Q: The target is a bacteriohemerythrin from an uncultured Cellulosilyticum species, and the site is a largely helical surface where oily phenylalanines lie beside charged and polar side chains. How does a minibinder cover one kind while satisfying the other?

Target: MIQWKESYRIGVDIIDEQHKKLFDLAEEAEEMLELPEHSDKFDEIVEIVNELRDYVKYHFAEEEKILFEIQYSKFFKHKVAHNDFVDYIYKLDMDEIDRHQNDKILELLRALNDWLVEHVLVEDRQWSEVYKTKM

Starting binder: SEAARRERIRQQGLVLIPKLIDIVEKDPGIPAPPATIRAYRDFQDLAEKGELPAFILADLQNYHASL

The two are predicted to dock like this:
Amino acid sequence: MIQWKESYRIGVDIIDEQHKKLFDLAEEAEEMLELPEHSDKFDEIVEIVNELRDYVKYHFAEEEKILFEIQYSKFFKHKVAHNDFVDYIYKLDMDEIDRHQNDKILELLRALNDWLVEHVLVEDRQWSEVYKTKM
Amino acid sequence: SEAARRERIRQQGLVLIPKLIDIVEKDPGIPAPPATIRAYRDFQDLAEKGELPAFILADLQNYHASL
């Protein structure tokens, strides 16, 4: 379902590696669907969600530093989109995930895929073109 | 002077940003209100520190004028 593809590269090496990490975390969550229902699965889901929360904040901060540096004209809109996704990830109810593990993993994966693909391929590619002209 | 320019940007940001937050709080048509307000509060923090970039202030001023 979720898979990093080399065609997703926007041409900014450090950001491309960070995007790949986000897809790798999402793929790790997808792998939990193949495990039997039991307490070890929940502990692993919690670890992945916490890692995703931390890495998303880190990645957005790094990306926004670049946008600041190039004085990107759509910085405000981009920052709002970042904040909105952080809000989504931090609103995940871990008790509800524990009760409905497979359904909630699928819901998370769909949201991650939709957001990551759209944001990277449309929004991040736009600013990467500006970045390349200023190098 | 550069110090005078930074102070003008600071003062203009400190006046404008609370108005933009108030607009978001009162306009049900604005998408993602908590995320938008948090972006404005981050800019407000930069303005309070004297670190608000001119291009961000200009973007905020243009948006406000379009309302």

A: The starting design lays its second and third helices over target Phe68, Phe75 and Phe76, with salt bridges to target Lys79 and Asp87. All structures and outcomes here are a model's predictions, plausible but not measured. Every swap is in the binder, and each mutant is compared with the template, the best design so far.

Q: What comes of proline 34 to arginine, phenylalanine 43 to glutamine, isoleucine 56 to methionine and aspartate 59 to tryptophan?

A: This mutant underperforms badly in silico, with no reliable placement. In the template, Phe43 rests against target Phe75, Phe76 and Lys79. Polar glutamine probably covers them poorly, though any of the swaps could contribute.

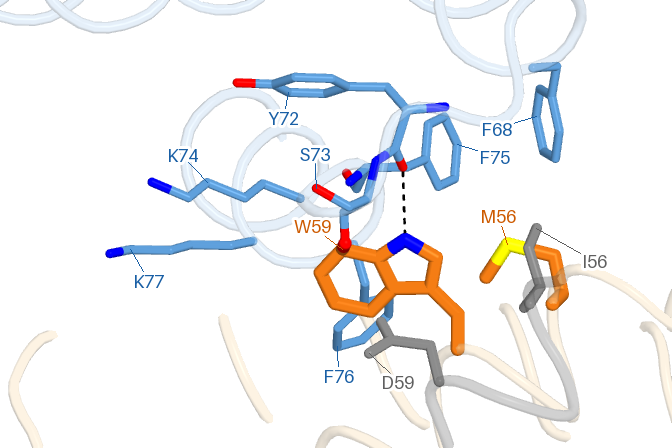
Aspartate 59 to tryptophan and isoleucine 56 to methionine near target Phe68, Phe75 and Phe76, with old side chains gray, new ones orange and target residues blue. Dashes in these pictures mark polar contacts in a single prediction; a bond that most other predictions lack is treated as absent in the text.

Q: And alanine 32 to glycine with alanine 35 to phenylalanine?

A: It also underperforms heavily and lacks a dependable pose. Both alanines touch target Asp84, and Ala35's backbone hydrogen-bonds to target Asn83. So close an approach may leave no room for a ring.

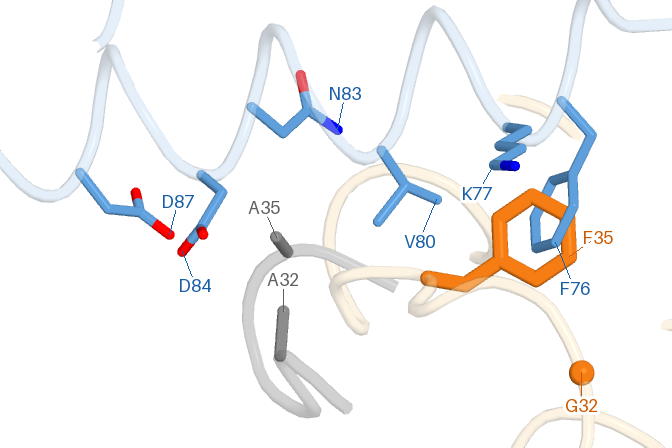
Alanine 35 to phenylalanine and alanine 32 to glycine, overlaid on the template's pose near target Asn83 and Asp84.

Q: Threonine 36 to serine and alanine 39 to leucine?

A: The pair underperforms by far, leaving the docking uncertain. Ala39 sits against target Phe76 and Lys79, where leucine may be too bulky. Serine also shortens a side chain that only grazes target Val80.

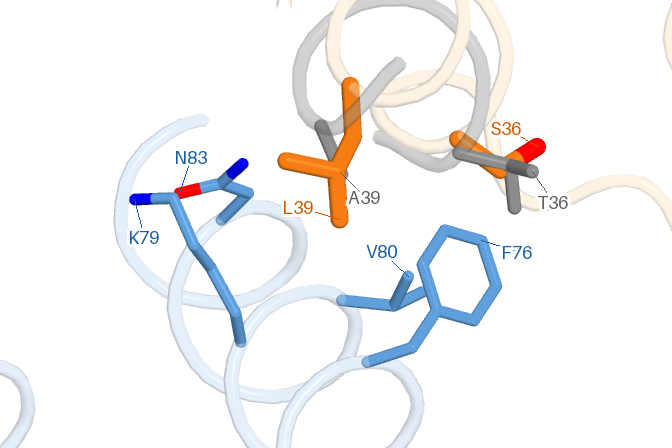
Alanine 39 to leucine and threonine 36 to serine beside target Phe76, Lys79 and Val80.

Q: What about threonine 36 to valine, tyrosine 40 to asparagine, phenylalanine 43 to leucine and isoleucine 56 to asparagine?

A: That mutant greatly underperforms, and no convincing complex emerges. Tyr40, Phe43 and Ile56 all cover target phenylalanines, so smaller or more polar replacements plausibly strip away nonpolar contact.

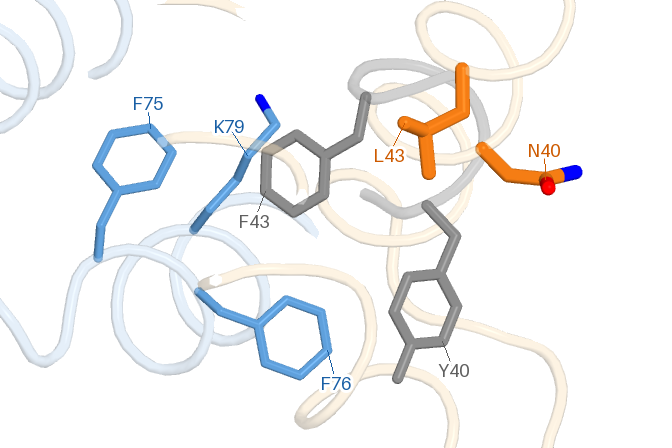
Phenylalanine 43 to leucine and tyrosine 40 to asparagine, superimposed on the template's pose by target Phe75, Phe76 and Lys79.

Q: Threonine 36 to phenylalanine, arginine 38 to aspartate, aspartate 42 to tyrosine and proline 53 to tryptophan?

A: It underperforms sharply, without a trustworthy pose. The swaps remove the salt bridges from Arg38 to target Asp87 and from Asp42 to target Lys79. Asp38 may even repel Asp87.

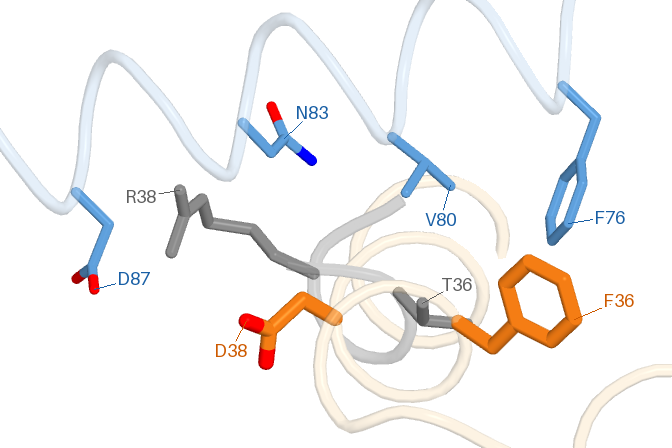
Threonine 36 to phenylalanine and arginine 38 to aspartate near target Val80, Asn83 and Asp87.

Q: How does alanine 32 to lysine fare with arginine 38 to threonine?

A: It underperforms by a wide margin, its placement unresolved. Besides pairing with target Asp87, Arg38 hydrogen-bonds to target Asn83's backbone. Short, neutral threonine is unlikely to replace either interaction.

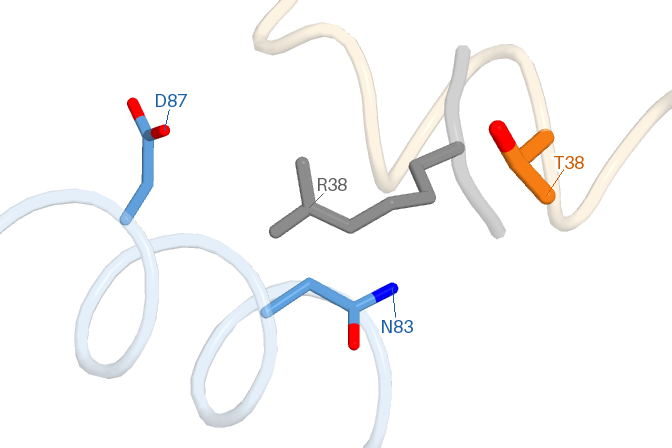
Arginine 38 to threonine beside target Asn83 and Asp87.

Q: Arginine 38 to proline and phenylalanine 55 to leucine?

A: This one severely underperforms and finds no clear pose. Proline removes the charge and may distort the second helix, while leucine offers target Phe68 and Gln71 less surface than Phe55 does.

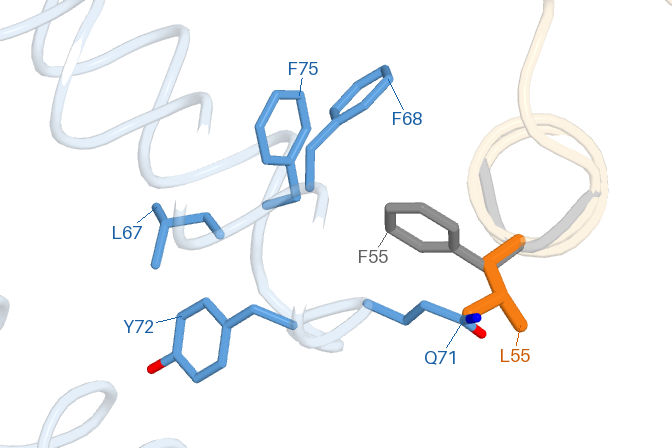
Phenylalanine 55 to leucine, laid onto the template's pose near target Phe68 and Gln71.

Q: Threonine 36 to isoleucine and isoleucine 56 to leucine?

A: The mutant outperforms in silico and becomes the template. Ile36 presses against target Phe76 and Val80, which threonine only brushes, and its extra hydrocarbon likely suits them. Leu56 still covers target Phe68 and Phe75. Binder Asp59 also gains hydrogen bonds to the target backbone at Phe75 and Phe76.

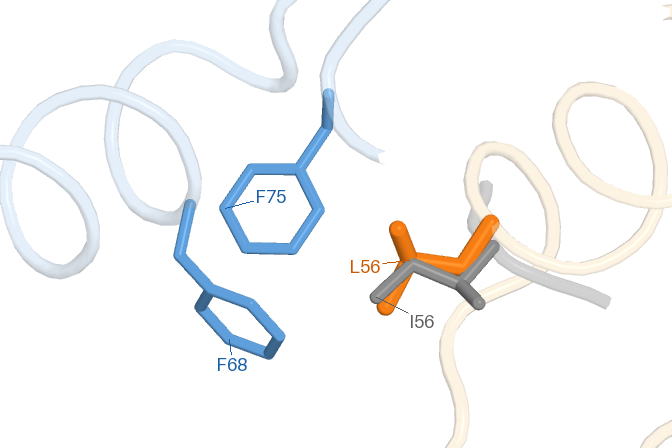
Isoleucine 56 to leucine against target Phe68 and Phe75.

Q: Tyrosine 40 to phenylalanine and leucine 56 to isoleucine?

A: Together they outperform, and both carry forward. Each keeps its target partners, and shedding a hydroxyl may help beside target Phe76. Binder Leu46 gains contact with target Phe68, and Phe55 with target Phe75, but Asp59 loses its bond to Phe75, so the cause is unclear.

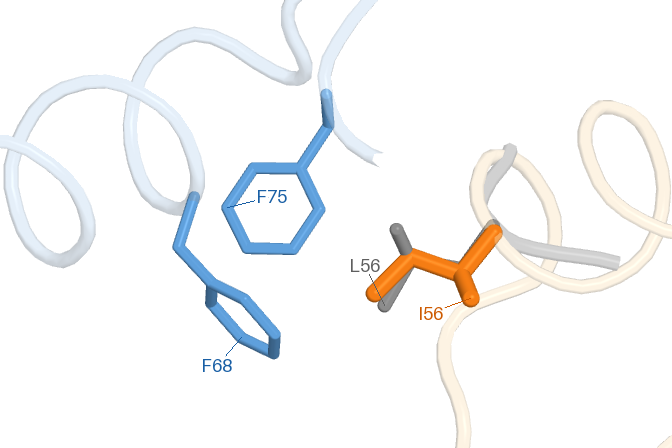
Leucine 56 to isoleucine beside target Phe68 and Phe75.

Q: Proline 34 to asparagine, phenylalanine 40 to leucine, isoleucine 56 to leucine and tyrosine 63 to phenylalanine?

A: This combination outperforms and is the new template. The swapped positions keep their partners: Leu40 and Phe63 lie on target Phe76, and Asn34 hardly reaches target Asp87. Binder Ala32 now touches target Asp84, and Phe55 meets target Tyr72, suggesting a subtly better fit.

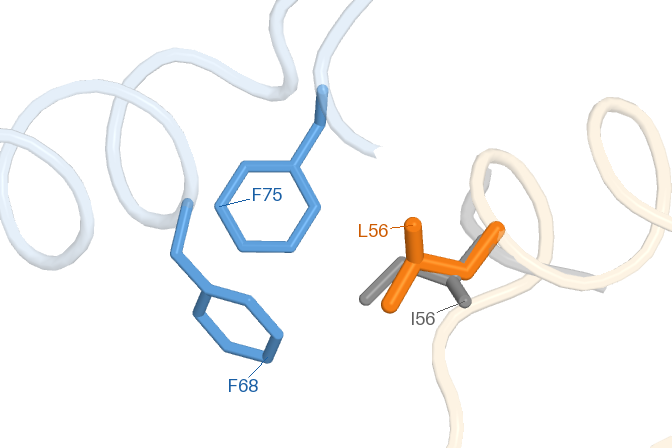
Isoleucine 56 to leucine next to target Phe68 and Phe75.

Q: Isoleucine 36 to arginine and alanine 39 to phenylalanine?

A: It underperforms markedly. Arg36 adds contact with target Phe76, and Phe39 with target Val80 and Asn83, but binder Ala35 loses its hydrogen bond to Asn83. The added bulk may lever the helix away.

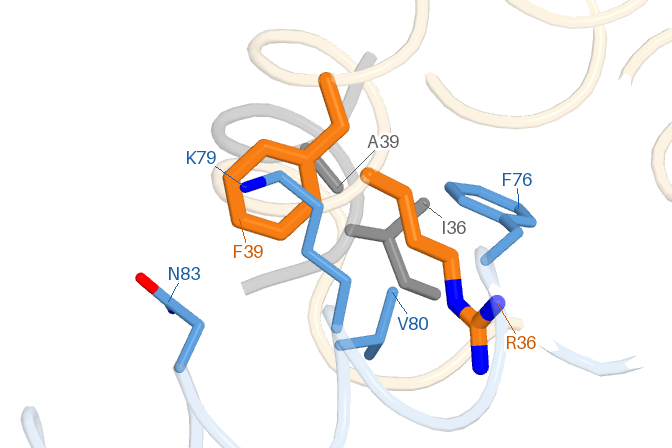
Alanine 39 to phenylalanine and isoleucine 36 to arginine among target Phe76, Lys79, Val80 and Asn83.

Q: Alanine 35 to arginine and aspartate 59 to leucine?

A: The mutant drastically underperforms, with no credible pose. Arginine may crowd target Asn83 and Asp84, and leucine's side chain cannot make Asp59's hydrogen bond to the backbone of target Phe76.

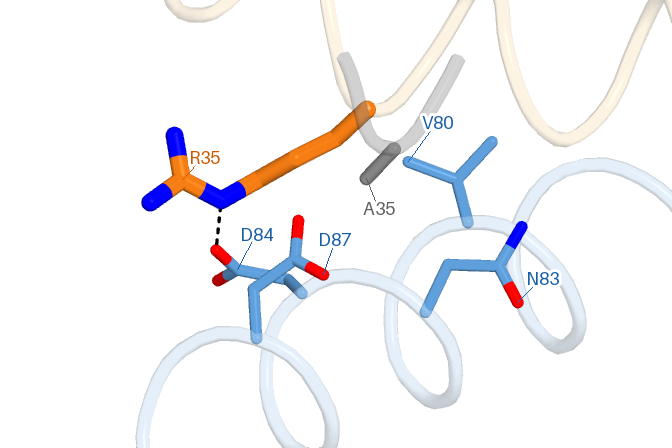
Alanine 35 to arginine near target Asn83 and Asp84.

Q: Leucine 56 to methionine and phenylalanine 63 to leucine?

A: It performs about level with the template, which stays. Met56 still meets target Phe68 and Phe75, and Leu63 meets target Phe76. Some neighbouring contacts lapse, but these nonpolar substitutes seem adequate.

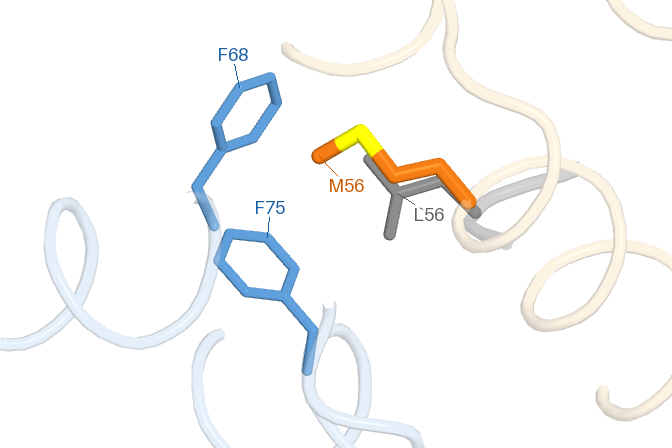
Leucine 56 to methionine against target Phe68 and Phe75.

Q: Leucine 56 to isoleucine and phenylalanine 63 to tyrosine?

A: Performance and contacts are essentially unchanged, and the template stands. Since this reverses half of the swaps that produced the template, that earlier gain probably owes more to Asn34, Leu40 or both.

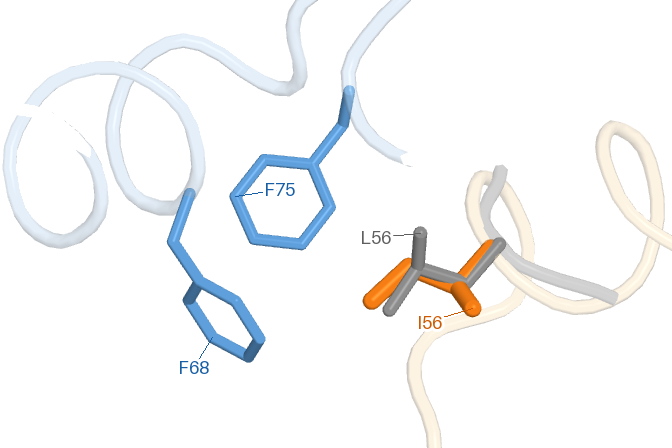
Leucine 56 to isoleucine by target Phe68 and Phe75.

Q: Leucine 40 to phenylalanine and leucine 56 to tyrosine?

A: The pair underperforms substantially. Tyr56 adds hydrogen bonds to the target backbone at Leu67 and Phe68, but binder Phe55 loses target Phe68 and Phe75. Phe40 appears in an earlier template, so the likelier cause is tyrosine displacing its neighbour.

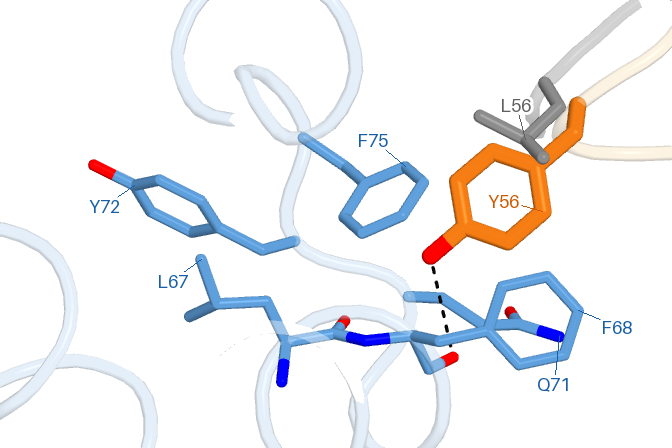
Leucine 56 to tyrosine among target Leu67, Phe68, Gln71 and Phe75.

Q: Alanine 35 to leucine and isoleucine 36 to threonine?

A: It underperforms steeply, and the pose becomes unreliable. Leucine probably crowds target Asn83 and Asp84, while threonine may forfeit Ile36's packing on target Val80.

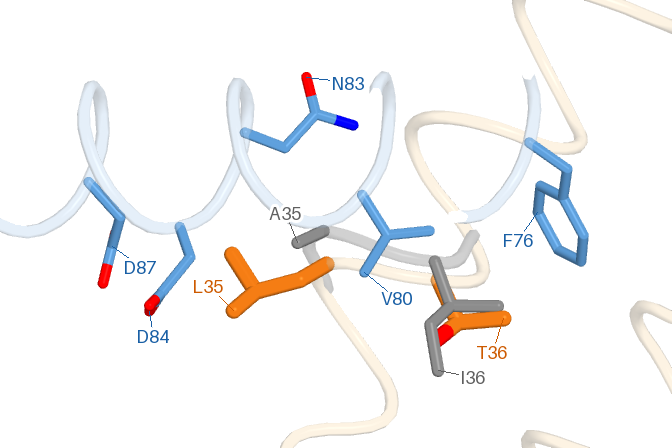
Alanine 35 to leucine and isoleucine 36 to threonine near target Val80, Asn83 and Asp84.

Q: Alanine 35 to lysine and glutamate 51 to tyrosine?

A: This mutant underperforms by a long way. Lys35 keeps the bond to target Asn83 and adds a salt bridge to target Asp84, while Tyr51 makes no lasting contact. Binder Ala32 loses Asp84 and Phe55 loses target Tyr72, but the contacts don't explain so large a drop.

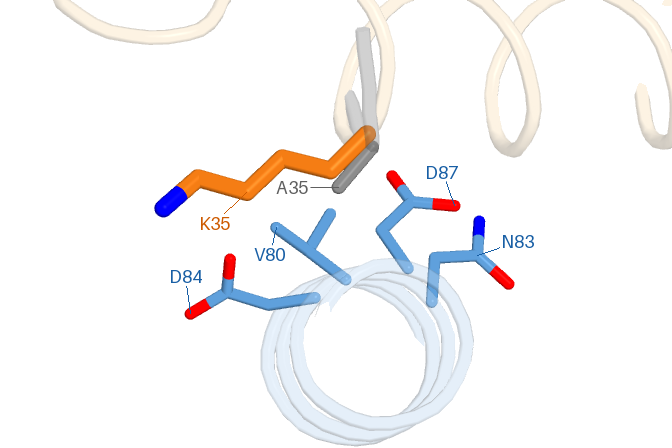
Alanine 35 to lysine beside target Val80, Asn83 and Asp84.

Q: Alanine 35 to isoleucine, arginine 38 to isoleucine, aspartate 42 to glutamate and phenylalanine 63 to arginine?

A: It strongly underperforms. Glu42 still pairs with target Lys79, and Arg63 touches target Phe76. However, the isoleucines give up the hydrogen bonds to target Asn83 and the salt bridge to target Asp87, and nonpolar groups likely suit that polar patch poorly.

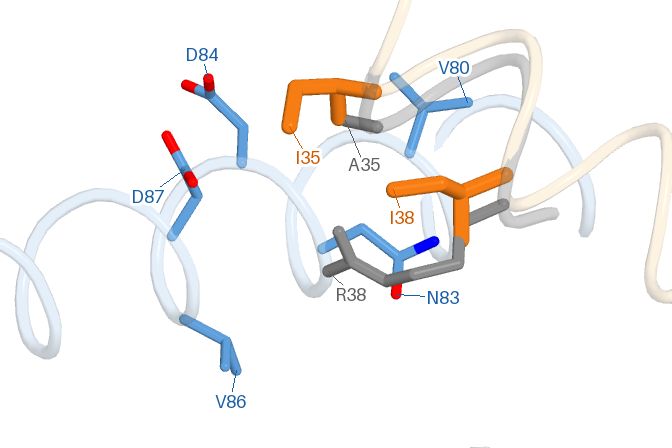
Alanine 35 to isoleucine and arginine 38 to isoleucine near target Asn83, Asp84 and Asp87.

Q: Which design is best overall?

A: The current template, which far outperforms the start in silico and has a confidently predicted interface. Its changes are Asn34, Ile36, Leu40, Leu56 and Phe63.

Final binder: SEAARRERIRQQGLVLIPKLIDIVEKDPGIPAPNAIIRALRDFQDLAEKGELPAFLLADLQNFHASL

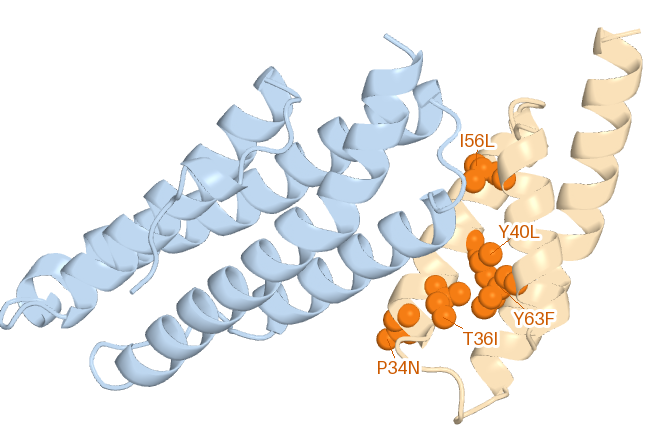
The final complex, with the target pale blue, the binder pale orange and side chains that differ from the start as orange spheres.

Q: So what does this target want?

A: The predictions favor nonpolar cover for target Phe68, Phe75, Phe76 and Val80: phenylalanine at binder positions 43 and 55, isoleucine at 36, and leucine at 40. Position 56 tolerates leucine, isoleucine or methionine, and 63 tolerates phenylalanine, tyrosine or leucine.

Around that patch, they favor binder Arg38 facing target Asn83 and Asp87, Asp42 facing target Lys79, and Asp59 bonding to the target backbone. Positions 35 and 39 seem to need alanine's small size.

The swaps all come in groups, so individual roles are inferred. Still, the predictions argue against bulk at 35 or 39, tyrosine at 56, polar replacements for the core hydrophobic residues, and giving up Arg38.